User: My target is the flagellar protein FliL from Pseudomonadota: MRNFWTIFTVALLIFSASAQANESKEGGSSPYAKLEVFTVNLQGLTHYLQVGIALKVSKSEVGEEVKVWNPVIRHELILLLSSQNSEELATTEGKKKVMAAIKTVINKILKLDDKEGVTDVLFESFVIQ

My starting minibinder is: SDSDMVRDAIESNQRAARANLEHMRAVSDEYDRVAANPGGENAPEKLAELEREFELYGQMAVQNSELDIALKELLEKVEAAEAQ

A model of the two together, with the target as the first chain:
């Protein structure tokens, strides 16, 4: 098992270095920019979250900026979401708080205020297990 | 600067990747320990749970690797833009 794990880990790193070109999301004329589904552990490592996020943008140029900065946005959202408590996140108030935090983080990356950048955050899918 | 932000994200993602690999190792070690004592209480259920955890950390490691590539590609573009 240990040798298999070590070989598997090395193969994963090499295999993942291959370009996994994800086709651009259909967001050019839409008021929403969709992010790829995230998988994160929640605080305590006993639960994980799979979440799909749609961002309402003030104008199409912001959607293009989301595409450009997508890797930084994804990274920062993984950090934000992995720090969440599963019980709190299951509540309406917890989800609302996280959605506000997501908007703030993304607009900081884009260097836009909340009126000129991402104006709303929606969960397209939200599964805690 | 934009390039500093991207470099910070690369380093942070690499730390997260190492943490995920450490978790995978810990899960593998626990799997071997439980498997070596098959008469233990709830051993089949515990082994199944550990297999799920291993798969989960594997998915997260793939995410880290994909982000590393994408962040490094973004850094090249940002550095080229800043050089102009």
């Amino acid at each position: 098992m240990r040798n298999f794990w070590t070989i598997f880990t090395v193969a994963l790193l090499i295999f993942s270095a291959s370009a996994q070109a994800n086709e651009s999301k259909e967001g050019g004329s839409s008021p929403y920019a969709k992010l790829e589904v995230f998988t994160v552990n929640l605080q305590g490592l006993t639960h994980y979250l799979q979440v799909g996020i749609a961002l309402k943008v003030s104008k199409s140029e912001v959607g293009e900026e989301v595409k450009v900065w997508n890797p930084v946005i994804r990274h920062e959202l993984i950090l934000l979401l992995s720090s969440q408590n599963s019980e709190e996140l299951a509540t309406t108030e917890g989800k609302k708080k996280v959605m506000a935090a997501i908007k703030t983080v993304i607009n900081k990356i884009l260097k836009l205020d909340d009126k000129e950048g991402v104006t709303d955050v929606l969960f397209e899918s939200f599964v805690i297990q | 600067s934009d390039s500093d932000m991207v470099r910070d994200a690369i380093e942070s993602n690499q730390r997260a990747a190492r943490a995920n690999l450490e978790h995978m190792r810990a899960v593998s070690d626990e799997y071997d320990r439980v498997a070596a004592n098959p008469g233990g209480e709830n051993a089949p259920e515990k082994l199944a749970e550990l297999e799920r955890e291993f798969e989960l950390y594997g998915q997260m490691a793939v995410q880290n690797s994909e982000l590393d590539i994408a962040l490094k590609e973004l850094l090249e573009k940002v550095e080229a833009a800043e050089a102009q």

Where does it sit?

Reply: Its two helices lie against FliL's helical patch around Trp69, Pro71 and His75, and reach strand residues Thr39, Asn41 and Tyr48. All structures and outcomes here are computed, with nothing measured in an assay. Each mutant is made from, and compared with, the best design so far, called the template.

User: Does L74S impair binding?

Reply: Yes, predicted binding is severely impaired. Binder Leu74, in helix 2, rests against target Trp69 and Pro71. Serine leaves no reliable pose, probably because it is too small and polar to cover those rings.

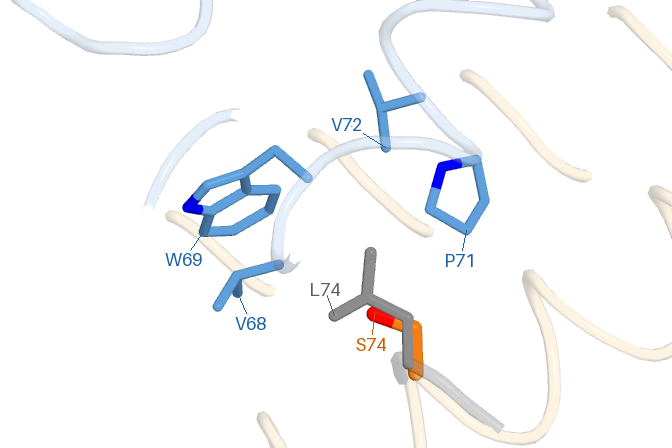
L74S laid onto the template's pose, with the old side chain gray, the new one orange, and target residues including Trp69 and Pro71 blue. In every panel, a dashed line is a polar contact in that particular model; a bond that most other predictions lack is treated as absent in the text.

User: What verdict would you give H23F?

Reply: Neutral; modelled binding is flat. In helix 1, His23 grazes target Leu45. Phenylalanine makes fuller contact without evident benefit, so the template stays.

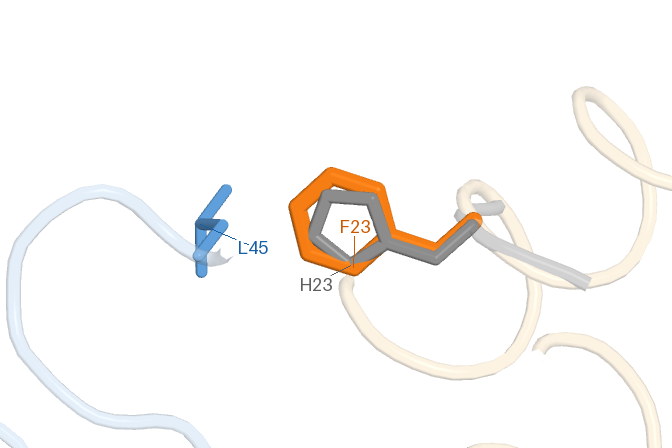
H23F beside target Leu45.

User: Describe the effect of D2Y, S12W and Y57Q together.

Reply: A steep predicted decline. Binder Asp2 forms a salt bridge with target Lys111, Ser12 hydrogen-bonds to target His75, and Tyr57 brushes target Asn41 and Leu45. The mutant cannot be placed confidently. Losing those polar pairings may matter, but no swap is isolated.

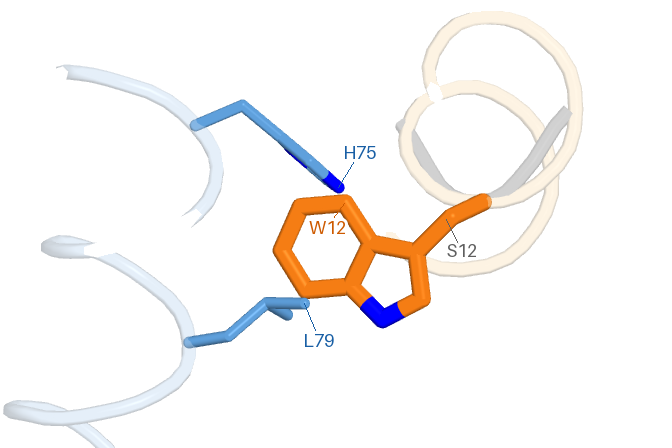
S12W laid onto the template's pose, near target His75 and Leu79.

User: Is V78W affinity-enhancing, affinity-reducing or affinity-neutral?

Reply: Affinity-reducing, by prediction. Both side chains meet target Trp69 from helix 2, but binder Leu67 loses target Arg74 and binder Leu74 loses target Pro71. The bulky indole may disturb neighbouring packing.

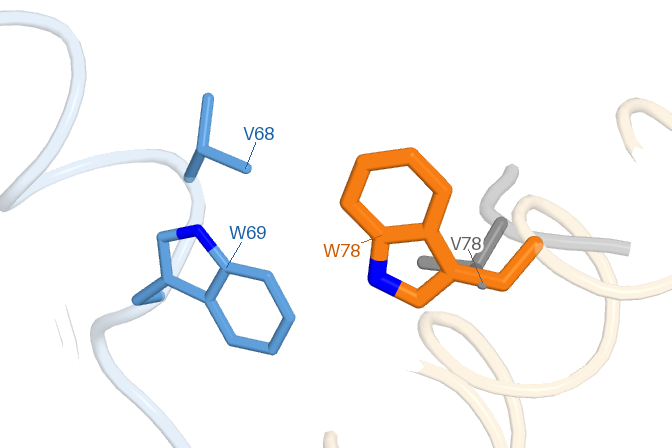
V78W with target Val68 and Trp69.

User: Does M60Q weaken binding?

Reply: Yes, computed binding is weaker. Met60, in helix 2, lies against target Asn41. Glutamine hydrogen-bonds there instead, and the pose shifts. The new bond apparently cannot replace methionine's nonpolar packing.

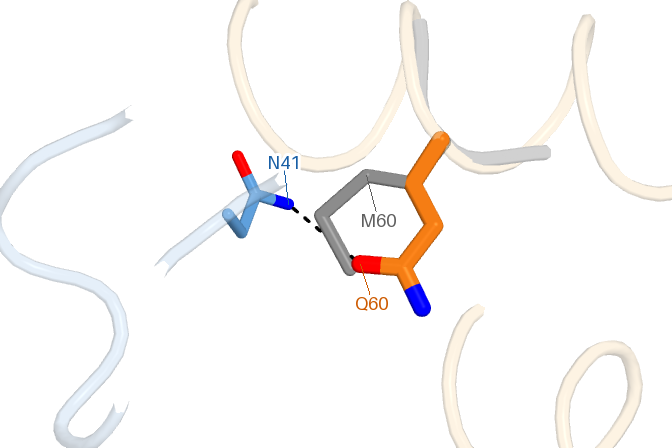
M60Q near target Asn41, with the old binder laid onto the new pose.

User: What is the verdict on N13Y with D29A and I69Q?

Reply: Unfavourable; predicted binding falls sharply. Binder Asn13 skims target His75, whereas tyrosine presses against it and target Ile78, and binder Ser12 loses its hydrogen bond. Crowding is plausible, though the other swaps, which lack steady target contacts, could also contribute.

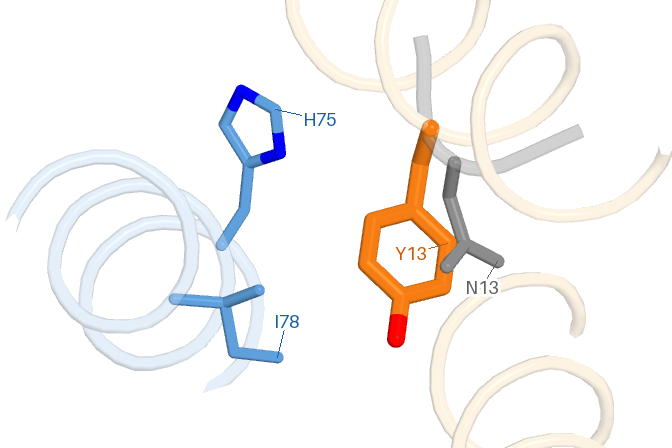
N13Y with target His75 and Ile78.

User: Sum up the consequence of Q63R.

Reply: A large predicted decline. Gln63, in helix 2, hydrogen-bonds to the backbone of target Thr39. Arginine yields no dependable pose, suggesting that a longer, charged side chain fits this strand poorly.

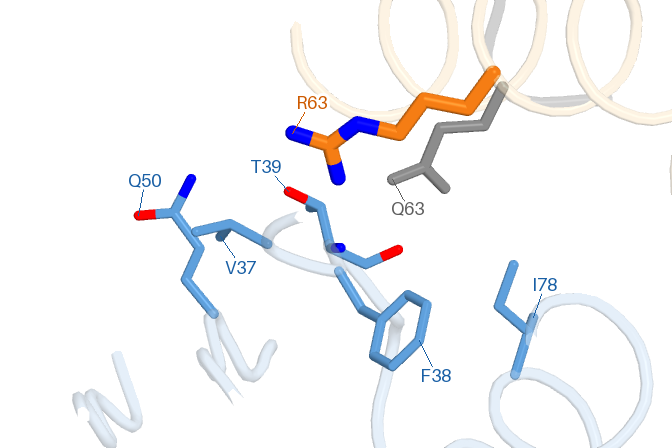
Q63R laid onto the template's pose, near target Phe38, Thr39 and Gln50.

User: Categorise the mutant combining L21F, L67F and L71M.

Reply: Strongly affinity-reducing in the model, with no convincing pose. Binder Leu67 and Leu71 together cover target Pro71, Val72, Arg74 and His75, while binder Leu21 has no steady partner. Reshaping that leucine pair may spoil a close fit, but the swaps cannot be separated.

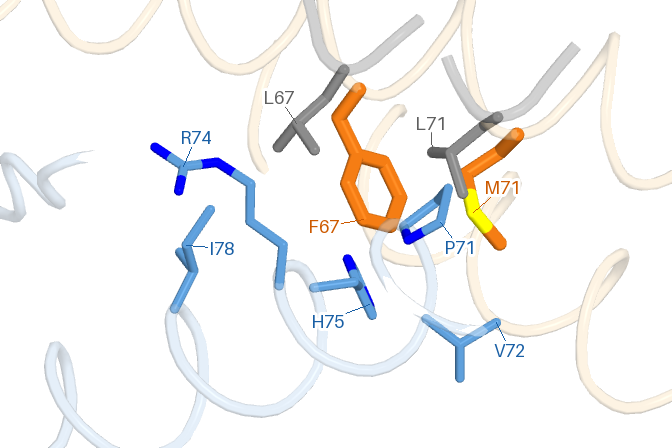
L67F and L71M with target Pro71, Val72, Arg74 and His75.

User: Does L74Q impair binding?

Reply: Yes, binding is expected to weaken. Glutamine keeps leucine's contacts with target Trp69 and Pro71 and hydrogen-bonds to target Val68's backbone, but binder Leu67 loses target Arg74. Taken with serine, this suggests the position prefers nonpolar bulk.

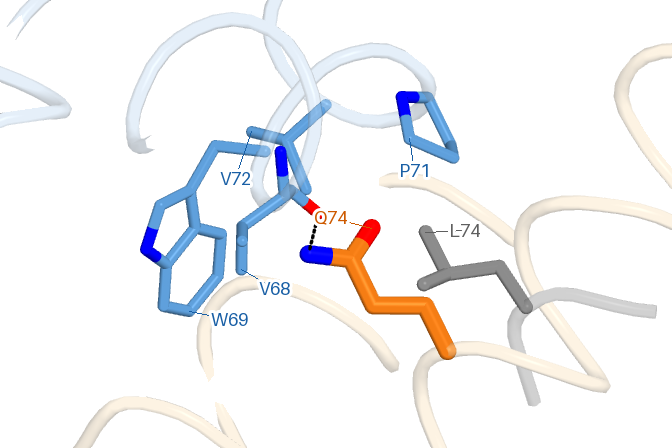
L74Q with target Val68, Trp69 and Pro71.

User: How would you judge F54A?

Reply: Favourable; predicted binding goes up. Phe54, in helix 2, touches target Phe8. Alanine meets target Phe4 instead, and binder Gln59 gains a hydrogen bond to target Gln50. Less bulk may let the helix settle better. This mutant becomes the template.

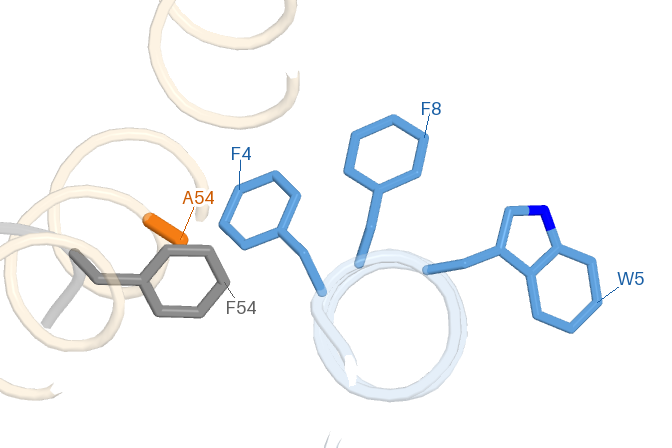
F54A with target Phe4, Trp5 and Phe8.

User: Describe A16V's predicted effect.

Reply: Improvement. Ala16, in helix 1, has no steady target contact, while valine just reaches target Leu79. Extra nonpolar surface may help, though so light a touch explains little. The template now carries F54A and A16V.

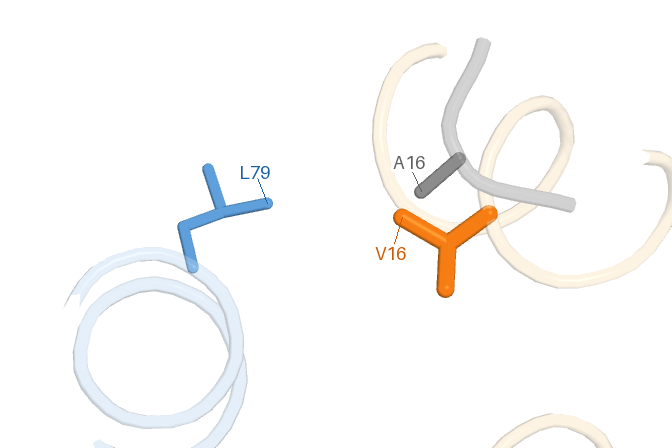
A16V beside target Leu79.

User: Which category fits E53Q?

Reply: Affinity-neutral, as computed. Glu53, in helix 2, both leans on and hydrogen-bonds to target Tyr48. Glutamine keeps only the packing, so that bond seems dispensable. The template keeps glutamate.

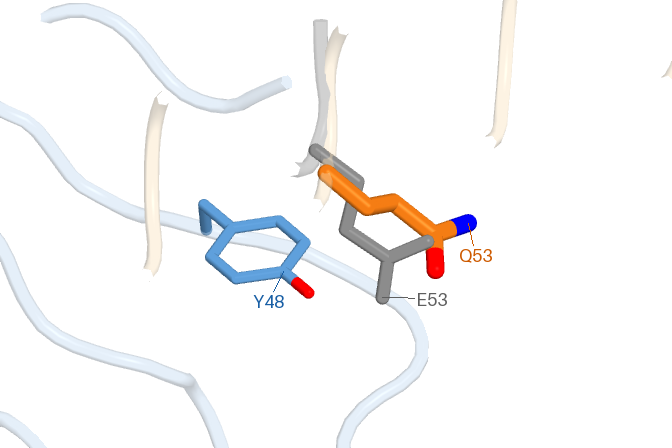
E53Q beside target Tyr48.

User: Do N13H, Y31L and Y57L together impair binding?

Reply: No, they improve predicted binding. Binder His13 meets target His75 more fully, Leu57 keeps target Tyr48 but gives up tyrosine's hydrogen bond to target Asn41, and binder position 31 still lacks a steady partner. The pose shifts: binder His23 now bonds to that asparagine and Gln63 reaches target Phe38, while binder Ala9 and Gln59 lose contacts. No single swap earns the credit, and all three enter the template.

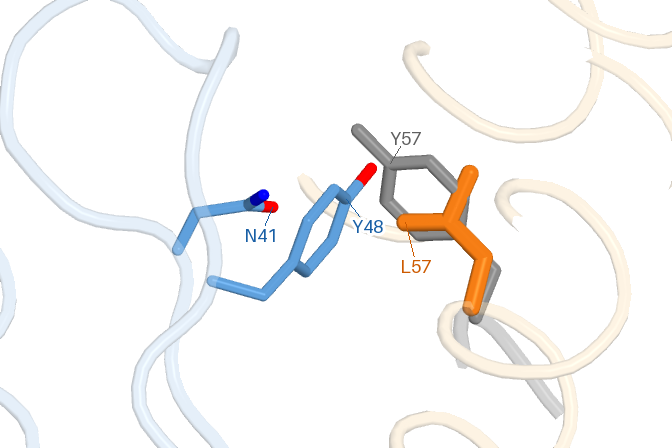
Y57L with target Asn41 and Tyr48.

User: Your verdict on D2E, E53F and L57W together?

Reply: Unfavourable; modelled binding goes down. Binder Glu2 keeps target Trp69 but loses the salt bridge to target Lys111, despite its unchanged charge. Binder Phe53 cannot hydrogen-bond to target Tyr48, although Trp57 now does, and binder His23 loses its bond to target Asn41. Any of these losses could contribute.

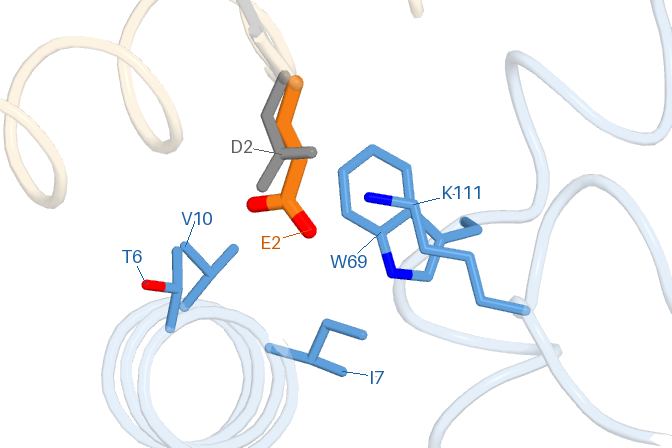
D2E near target Trp69 and Lys111, with the old binder laid onto the new pose.

User: In brief, what does M60R do?

Reply: It causes a large predicted decline. Binder Met60 now nestles against target Thr39, Val40 and Tyr48. Arginine trades Tyr48 for Asn41, while binder Glu53 loses its hydrogen bond and Gln63 leaves target Phe38. As with glutamine, a polar end seems ill suited here.

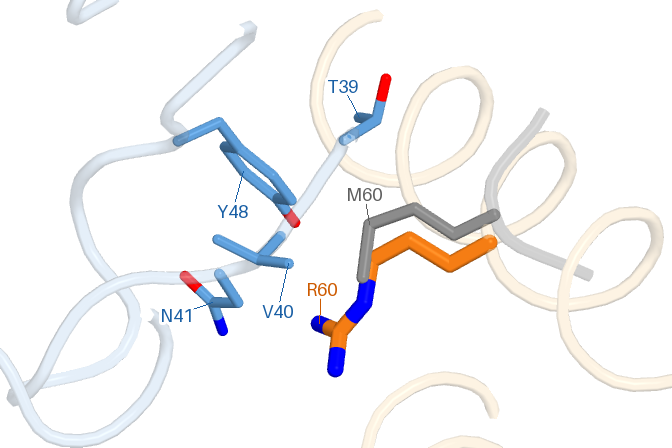
M60R with target Thr39, Val40, Asn41 and Tyr48.

User: How would you classify L71F?

Reply: Affinity-neutral in the prediction. In helix 2, phenylalanine keeps leucine's contacts with target Pro71 and Val72 and adds His75. Gains elsewhere may be offset by binder Met5 losing target Ile109. The template is unchanged.

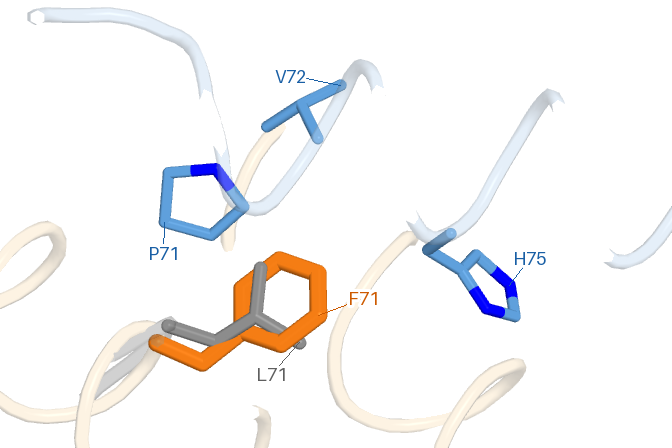
L71F near target Pro71, Val72 and His75, with the old binder laid onto the new pose.

User: Does H13N impair binding?

Reply: No; predicted binding is left intact. Either side chain rests against target His75, suggesting that the earlier triple swap owes its gain more to Y31L, Y57L or both. The template keeps His13.

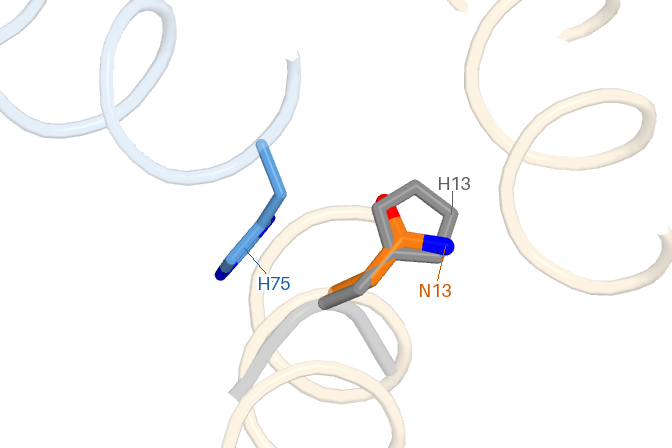
H13N beside target His75.

User: Which design is best overall?

Reply: The one carrying N13H, A16V, Y31L, F54A and Y57L, which has a confidently modelled interface and is predicted to bind far better than the start: SDSDMVRDAIESHQRVARANLEHMRAVSDELDRVAANPGGENAPEKLAELEREAELLGQMAVQNSELDIALKELLEKVEAAEAQ

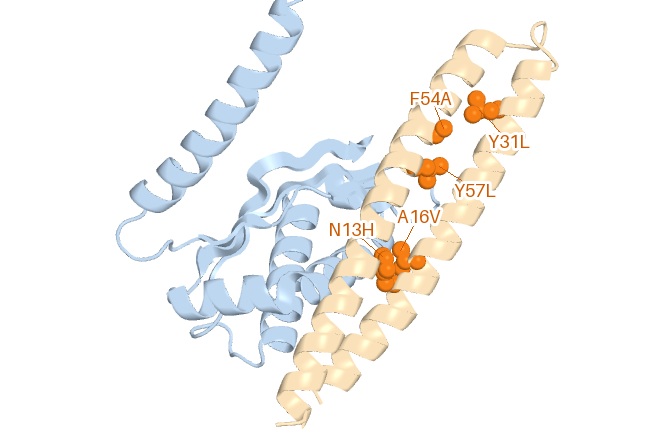
The final complex, with the target pale blue, the binder pale orange, and side chains that differ from the start as orange spheres.

User: What does FliL want from a binder?

Reply: The predictions favour a nonpolar face against target Trp69, Pro71 and Val72, supplied by binder Met5, Leu67, Leu71, Leu74 and Val78. Position 71 tolerates phenylalanine, but polar residues at 74 and tryptophan at 78 fare poorly.

Along the target's strands, they favour methionine at binder position 60 over glutamine or arginine, and glutamine at 63 for its backbone hydrogen bond, with arginine again one to avoid. Alanine does better than phenylalanine at binder position 54, and valine better than alanine at 16.

They also favour keeping binder Asp2 paired with target Lys111 and binder Ser12 with target His75, though that evidence comes only from combined swaps.